# Side-chain swaps in a minibinder for a phage tail assembly protein

The target is a phage tail assembly protein.

Target sequence: MAITAEAPRGGLVEELGGISYTFVLRIKEIERFEDKHRGVFEFWDSFFERSSKPTSTEIKDLLALGLVGGGLKDQEADAIIEDCSPADYLRLYQIAQAVLGIAFMPDAFASEPKKKVTRKSKQGLKSVK

Starting binder: SSPEERLRGVLENLEHLSRPGEAEPLRRAKEALRRGDLDELYDALVEFRRRAKESGNYTPTMEAFIEFAFYIFKELRAAR

Co-folded model of the target and the binder:
């Protein structure tokens, strides 16, 4: 049982090759990504558009930078991602999207949709004393 | 891209991550989104999350995409 799966706020813990890793993107890692590739907001949008889709190099570099933000050295992070096979690519793609999304929207994990609150408030007001 | 387009993309990713027993709530969510039925969309997403947890398919990646869906849902509702 993997009982140490908790991630820091704004981070993600996921398994690669049966080993759990922590991915965190701080501003420093985001700046490094942008210096080499493209603006991180354009990159985020590319996951949802048909043109300019993420490249394999961008996916791998984002994940490696996530591992660096999680505490690994550059060379350690690169080695882990380079050990992944092409069969893992869809999973790498999905993890990269999640790591980036969590970095942008850390509050997505902190709050529930308003529908639930609205119903509770109205029912609470109707509740008998 | 629009919140609707982004949410449709997230639902496609949830479909790729899903198991057969989780398909019905996703189908409901996709139809609800197409019709603009935000109450049904919310209920379907909640049910999908419940089934993913019950089946043991609630990985950190699955959780992230489900939370993205709820986050974008908030944008859709605020725009209404």
């Amino acid at each position: 049982m993997a009982i140490t799966a908790e991630a820091p706020r704004g981070g993600l813990v996921e398994e690669l090759g049966g080993i759990s890793y922590t991915f965190v993107l701080r501003i420093k890692e985001i700046e490094r990504f942008e210096d080499k590739h493209r603006g991180v907001f354009e990159f985020w949008d590319s996951f949802f558009e048909r043109s300019s889709k993420p490249t394999s190099t961008e996916i791998k570099d984002l994940l490696a930078l996530g591992l660096v933000g999680g505490g690994l050295k550059d060379q350690e992070a690169d080695a882990i991602i380079e050990d992944c096979s092409p069969a893992d690519y869809l999973r790498l793609y999905q993890i990269a999207q999640a790591v980036l999304g969590i970095a942008f929207m850390p509050d997505a994990f902190a709050s529930e949709p308003k529908k639930k609150v609205t119903r509770k408030s109205k029912q609470g007001l109707k509740s008998v004393k | 891209s629009s919140p609707e387009e982004r949410l449709r993309g997230v639902l496609e990713n949830l479909e790729h991550l899903s198991r057969p027993g989780e398909a019905e709530p996703l189908r409901r969510a996709k139809e609800a989104l197409r019709r603009g039925d935000l109450d049904e969309l919310y209920d379907a997403l909640v049910e999908f999350r419940r089934r993913a947890k019950e089946s043991g398919n609630y990985t950190p990646t699955m959780e992230a995409f489900i939370e993205f869906a709820f986050y974008i849902f908030k944008e859709l509702r605020a725009a209404r």

All structures and effects on binding described here are computed, not measured.

## S1Y, R49Y, T61R and R77D

The template, meaning the best design so far, is initially the starting binder. How do these four swaps affect it?

Prediction: Computed binding goes down, and the variant has no reliable pose. Binder T61 hydrogen-bonds to target E14 and rests against Q94, while the other three positions contribute little contact. A long arginine may not fit there, though the swaps cannot be separated.

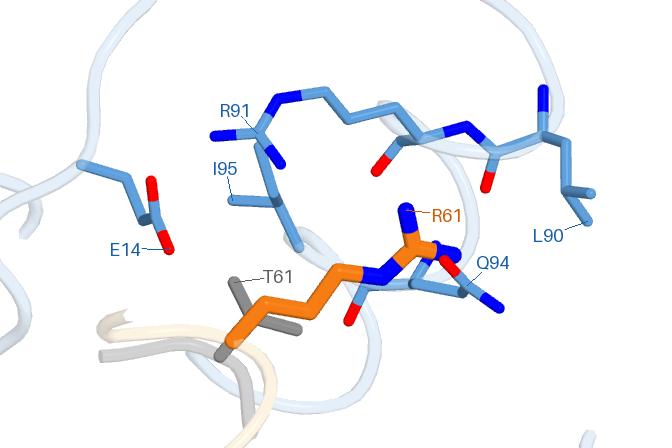
T61R near target E14 and Q94, overlaid on the template's pose, with the old side chain gray, the new one orange and target residues blue. Here and below, any dashes link polar atoms that lie close in one sampled model; the description keeps to bonds found in a majority of the models.

## T61N and R77W

What do these swaps in helix 4 do?

Prediction: The modelled interaction gets weaker, with no dependable placement. Asparagine is polar but lacks the branched shape and hydroxyl that T61 brings to target E14. That seems the likelier cause, since binder R77 only grazes target K115.

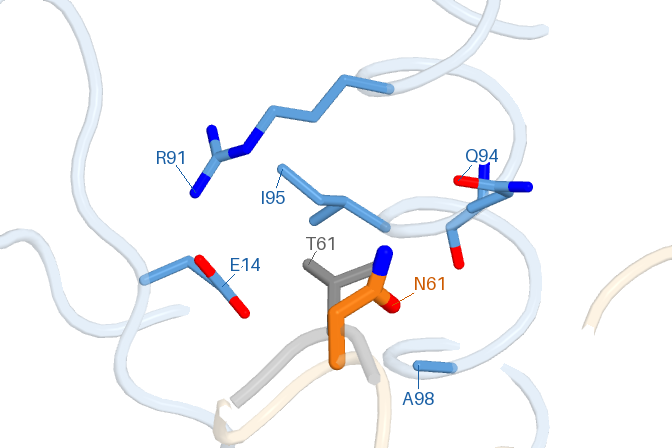
T61N beside target E14, Q94 and I95.

## E63M and F68H

How does this helix 4 pair fare?

Prediction: It is expected to hurt, and the pose becomes uncertain. Binder E63 lies against target F109, and F68 covers A98, G101, I102 and M105. That nonpolar patch may suit histidine poorly.

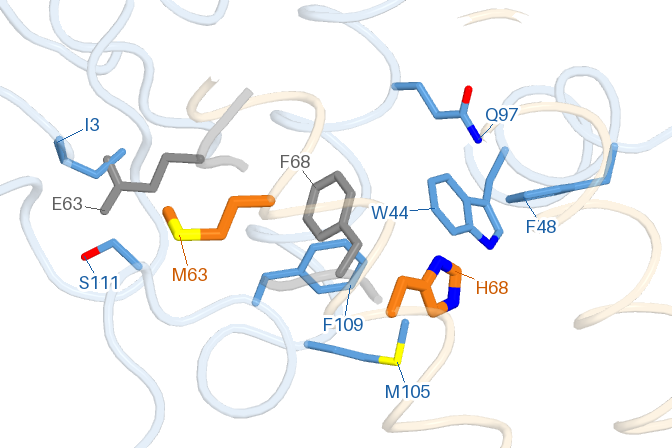
E63M and F68H near target W44, M105 and F109.

## R6M

What happens with methionine at this helix 1 position?

Prediction: Computed binding is about unchanged, so the template stays. The arginine only brushes target F48, whereas methionine leans on W44 in a shifted pose. The new nonpolar contact brings no clear benefit.

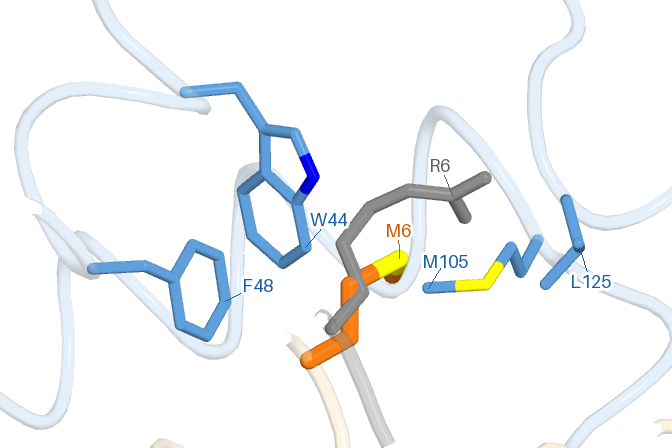
R6M beside target W44 and F48.

## R49Y and F65N

What follows from adding one aromatic ring and removing another?

Prediction: The result is a predicted loss, with no settled pose. Binder R49 has no lasting target contact, but F65 lies against target Q94 and Q97. Asparagine may be too small to cover them.

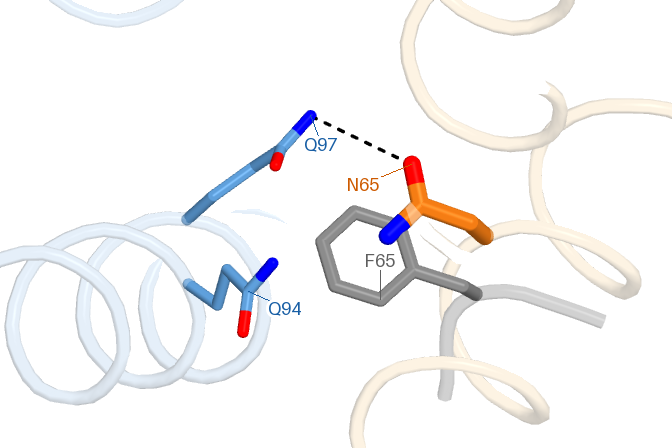
F65N beside target Q94 and Q97.

## N13V and F68V

How do valines in helices 1 and 4 perform?

Prediction: They are expected to reduce affinity, leaving the placement unresolved. Binder N13 only skims target Q94 and Q97. At position 68, valine is nonpolar but probably too short to span the patch from target A98 to M105.

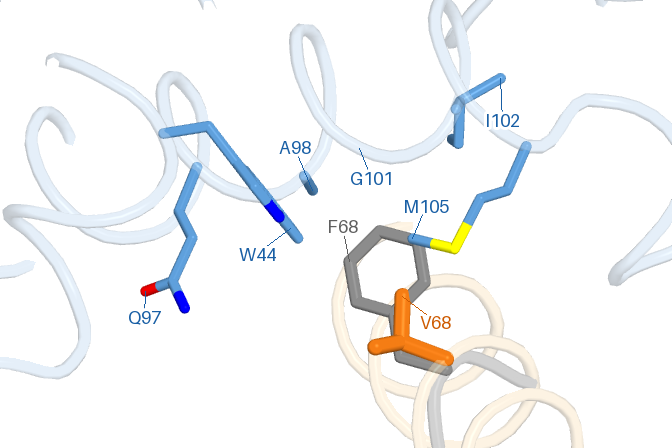
F68V overlaid on the template's pose, near target A98, G101, I102 and M105.

## D43Y

What does tyrosine do here in helix 3?

Prediction: The modelled interaction stays much the same, and the swap is not kept. The pose moves, but neither side chain makes steady contact with the target.

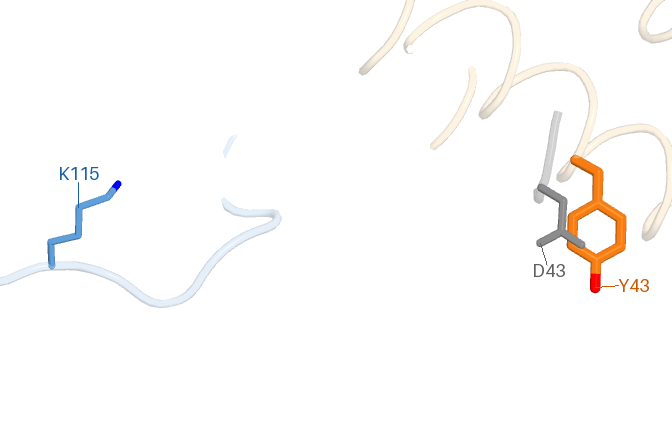
D43Y with target K115.

## P60K

What if lysine replaces this proline in helix 4?

Prediction: Computed binding goes down, and no reliable pose emerges. Binder P60 nestles against V13 and E14 on a target strand. Lysine could in principle pair with E14, but the compact, rigid ring appears to matter more.

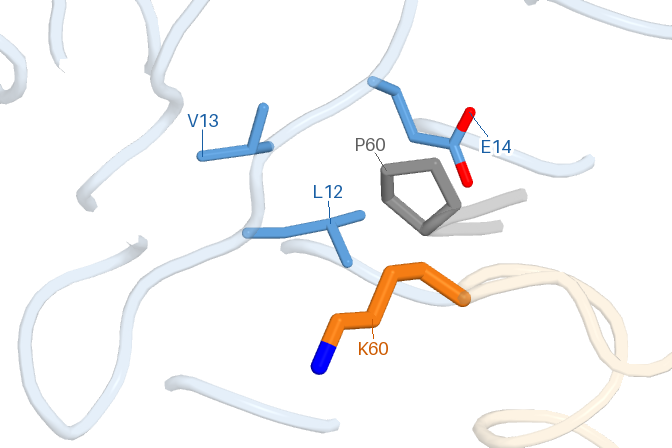
P60K beside target L12, V13 and E14.

## R6M, H16L, L45I and T59S

How do these scattered swaps perform together?

Prediction: They give a predicted gain, and the variant becomes the template. Binder L16 and S59 only graze target Q94 and E14, like their predecessors, while M6 and I45 make no steady contact. The pose shifts: binder F65 reaches target A98, and F68 trades A98, G101 and I102 for A108. The contacts single out no responsible swap.

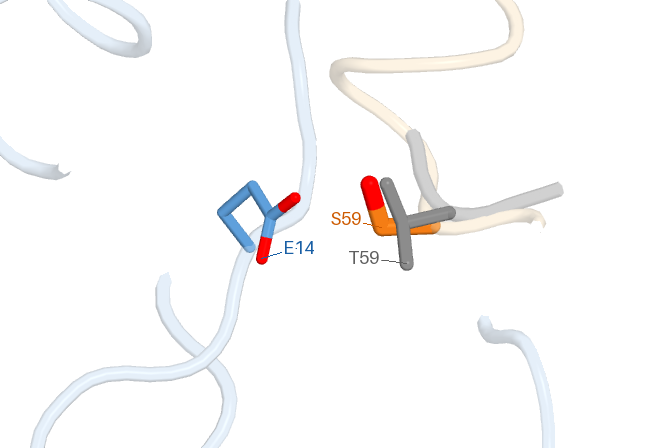
T59S beside target E14.

## P60R and T61N

What comes of changing these neighbors together?

Prediction: The modelled interaction gets much weaker, and the pose is uncertain. Both binder residues hold target E14 in the template. Replacing them plausibly undoes the proline's fit and the threonine's hydrogen bonding at once.

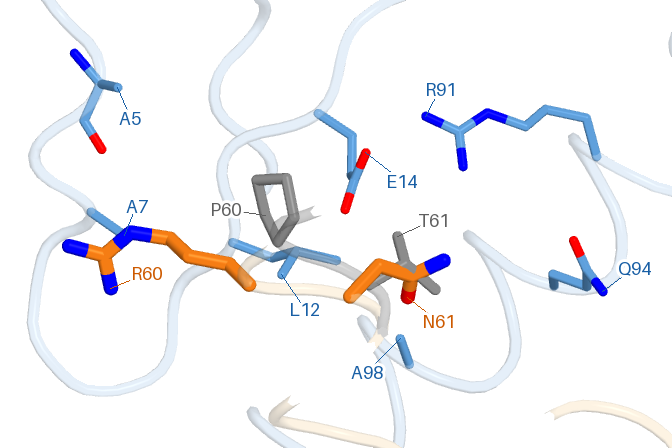
P60R and T61N near target L12, E14 and Q94.

## L16V, P60M, E63Y and Y71F

How does this set of less polar or reshaped side chains fare?

Prediction: It brings a large predicted loss, with no trustworthy placement. In the template, binder E63 hydrogen-bonds to target S111, Y71 touches A108, and L16 skims Q94. Losing P60 is a reasonable suspect, given the lysine result, but the other swaps may contribute.

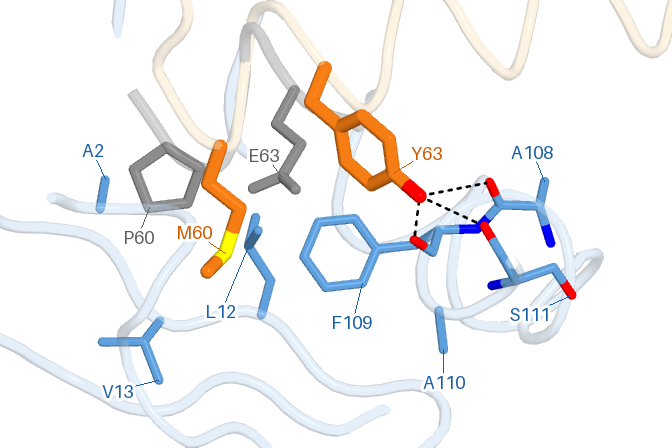
P60M and E63Y near target V13, F109 and S111.

## L17M

What does this conservative swap in helix 1 do?

Prediction: It is expected to enhance affinity and is carried forward. Methionine rests on target Q94, as leucine does. Binder L16 now meets target L90, and T61 adds packing against E14, suggesting that the unbranched chain lets nearby residues settle closer.

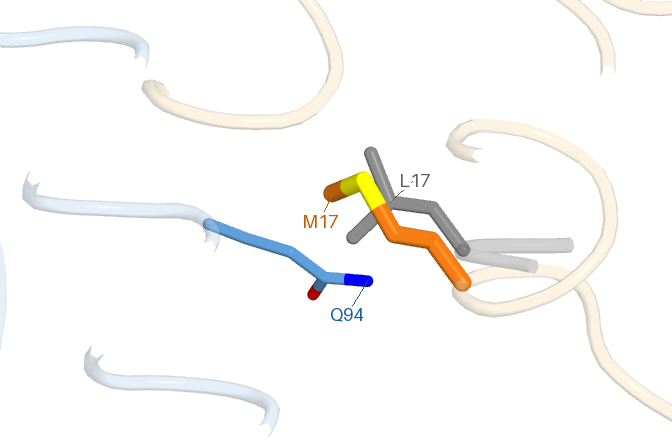
L17M beside target Q94.

## V10I and N13Q

What if two helix 1 side chains each grow by a carbon?

Prediction: Computed binding goes up, making this the new template. Binder I10 presses on target F48, which valine only brushes. N13 hydrogen-bonds to target Q94 and Q97 in the previous template; Q13 keeps the Q94 bond and lies against Y93. As the pose shifts, binder F68 leaves target W44 and A108 and returns to A98, G101 and I102. Extra reach at either position could explain the gain.

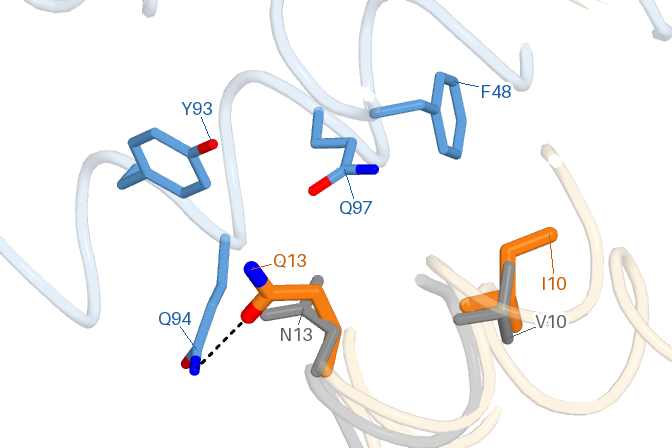
V10I and N13Q near target F48, Y93, Q94 and Q97.

## F65H and F68M

What follows from replacing both phenylalanines in helix 4?

Prediction: The modelled interaction gets stronger, and both swaps join the template. Binder H65 keeps a ring against target Q97 and A98, adds contact with Q94, and hydrogen-bonds to Q97. M68 retains target G101 and M105 while exchanging A98 and I102 for F109. The pose moves, bringing binder T61 against target I95. A polar ring plausibly suits the glutamines, and a flexible nonpolar chain the patch beside them, but neither swap is tested alone.

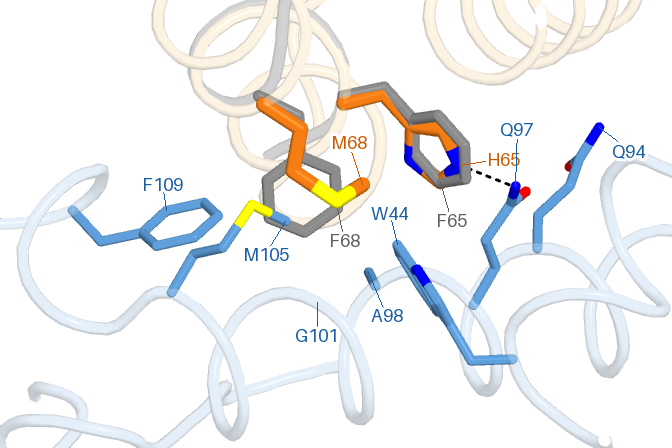
F65H and F68M near target Q94, Q97, M105 and F109.

## R19E

How does a charge reversal in this loop fare?

Prediction: Computed binding holds roughly level, so the template is unchanged. Neither residue engages the target steadily, which probably leaves the charge little to act on.

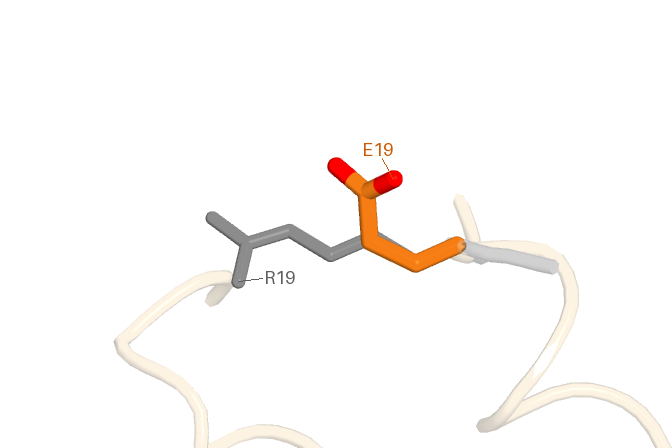
R19E, with no target residue close enough to draw.

## M6R, Q13E, E22L and Y71L

What is the combined effect of these swaps?

Prediction: They are expected to hurt. Binder M6 by now touches target W44 and F48, and arginine keeps only F48. E13 preserves the glutamine's contacts, L22 makes none, and L71 adds target F109 to M105 and A108. Despite some new packing elsewhere, binder S1 loses its hydrogen bonding to target D45, and H65 leaves A98. These losses may outweigh the additions.

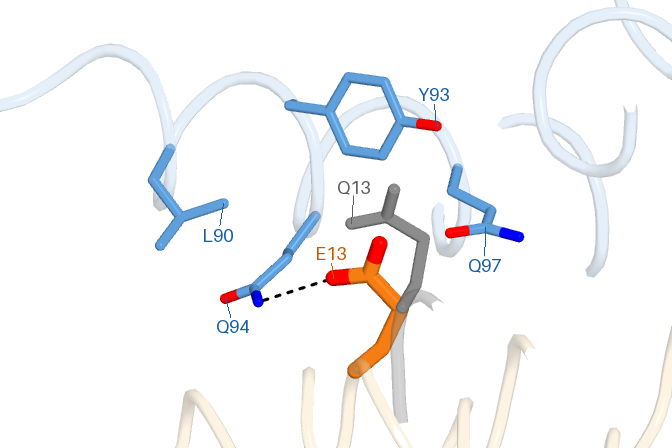
Q13E near target Y93, Q94 and Q97.

## M6F

What does an aromatic ring do at this helix 1 position?

Prediction: Computed binding goes down sharply. Phenylalanine touches target W44 and F48 just as methionine does, but binder S1 loses its backbone hydrogen bond to target D45. The rigid ring may displace the binder's N-terminus, although the contacts hardly explain so large a drop.

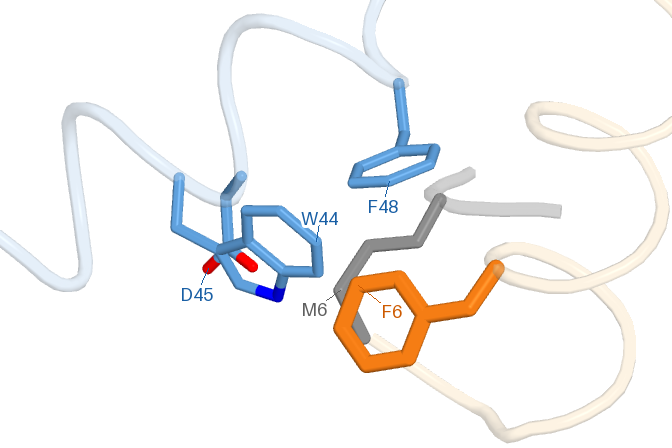
M6F beside target W44, D45 and F48.

## E5L, S59L, E67R and Y71D

How does this mix of nonpolar and charged replacements perform?

Prediction: It is expected to reduce affinity, so the template stands. Binder L5 settles onto target F48, R67 adds a hydrogen bond to the backbone of target F109, and the shifted pose brings new contacts with target P113, K114 and K115. However, binder L59 and T61 lose light contact and packing, respectively, at target E14, and D71 keeps A108 but drops M105. A short, charged aspartate probably suits that nonpolar surface poorly.

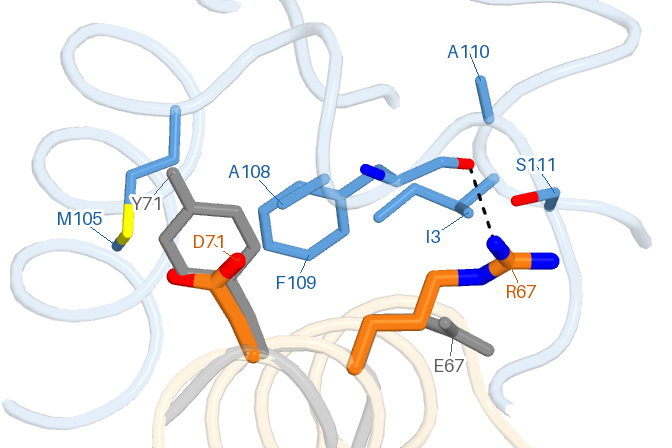
E67R and Y71D near target M105, A108 and F109, with the old binder overlaid on the new pose.

## What this target wants from a binder

The best design carries R6M, V10I, N13Q, H16L, L17M, L45I, T59S, F65H and F68M. Its interface is modelled with confidence, and its predicted binding is far stronger than the starting binder's.

Final binder: SSPEEMLRGILEQLELMSRPGEAEPLRRAKEALRRGDLDELYDAIVEFRRRAKESGNYSPTMEAHIEMAFYIFKELRAAR

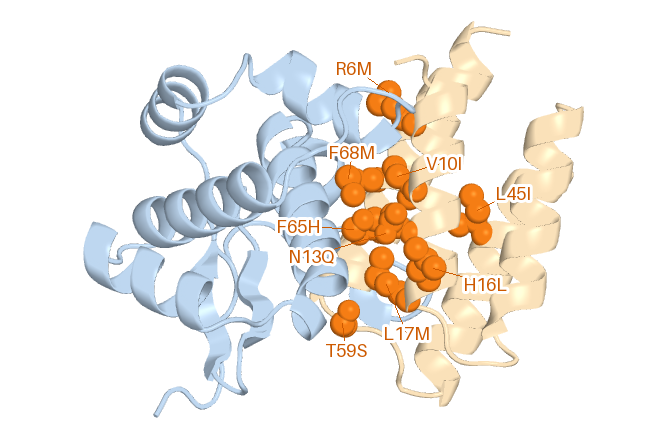
The final complex, with the target pale blue, the binder pale orange and side chains that differ from the start as orange spheres.

The predictions favor an interface carried by binder helices 1 and 4. At target E14, they favor compact P60 and hydrogen-bonding T61. Every variant replacing either shows a predicted loss, though only P60 is tested alone.

Around target Y93, Q94 and Q97, they favor side chains that both pack and hydrogen-bond, namely binder Q13 and H65, supported by nonpolar M17 on Q94 and L16 on L90. Target G101, M105, A108 and F109 appear to want long or broad side chains such as binder M68 and Y71, with A64 and E67 also against F109. Flexible binder M6 covers target W44 and F48, while S1 hydrogen-bonds to D45.

The predictions argue against lysine at binder position 60 and phenylalanine at 6. Less firmly, because these come with other swaps, they disfavor asparagine at 65, valine or histidine at 68, and aspartate at 71. The swaps at 19 and 43, away from steady target contact, make little computed difference.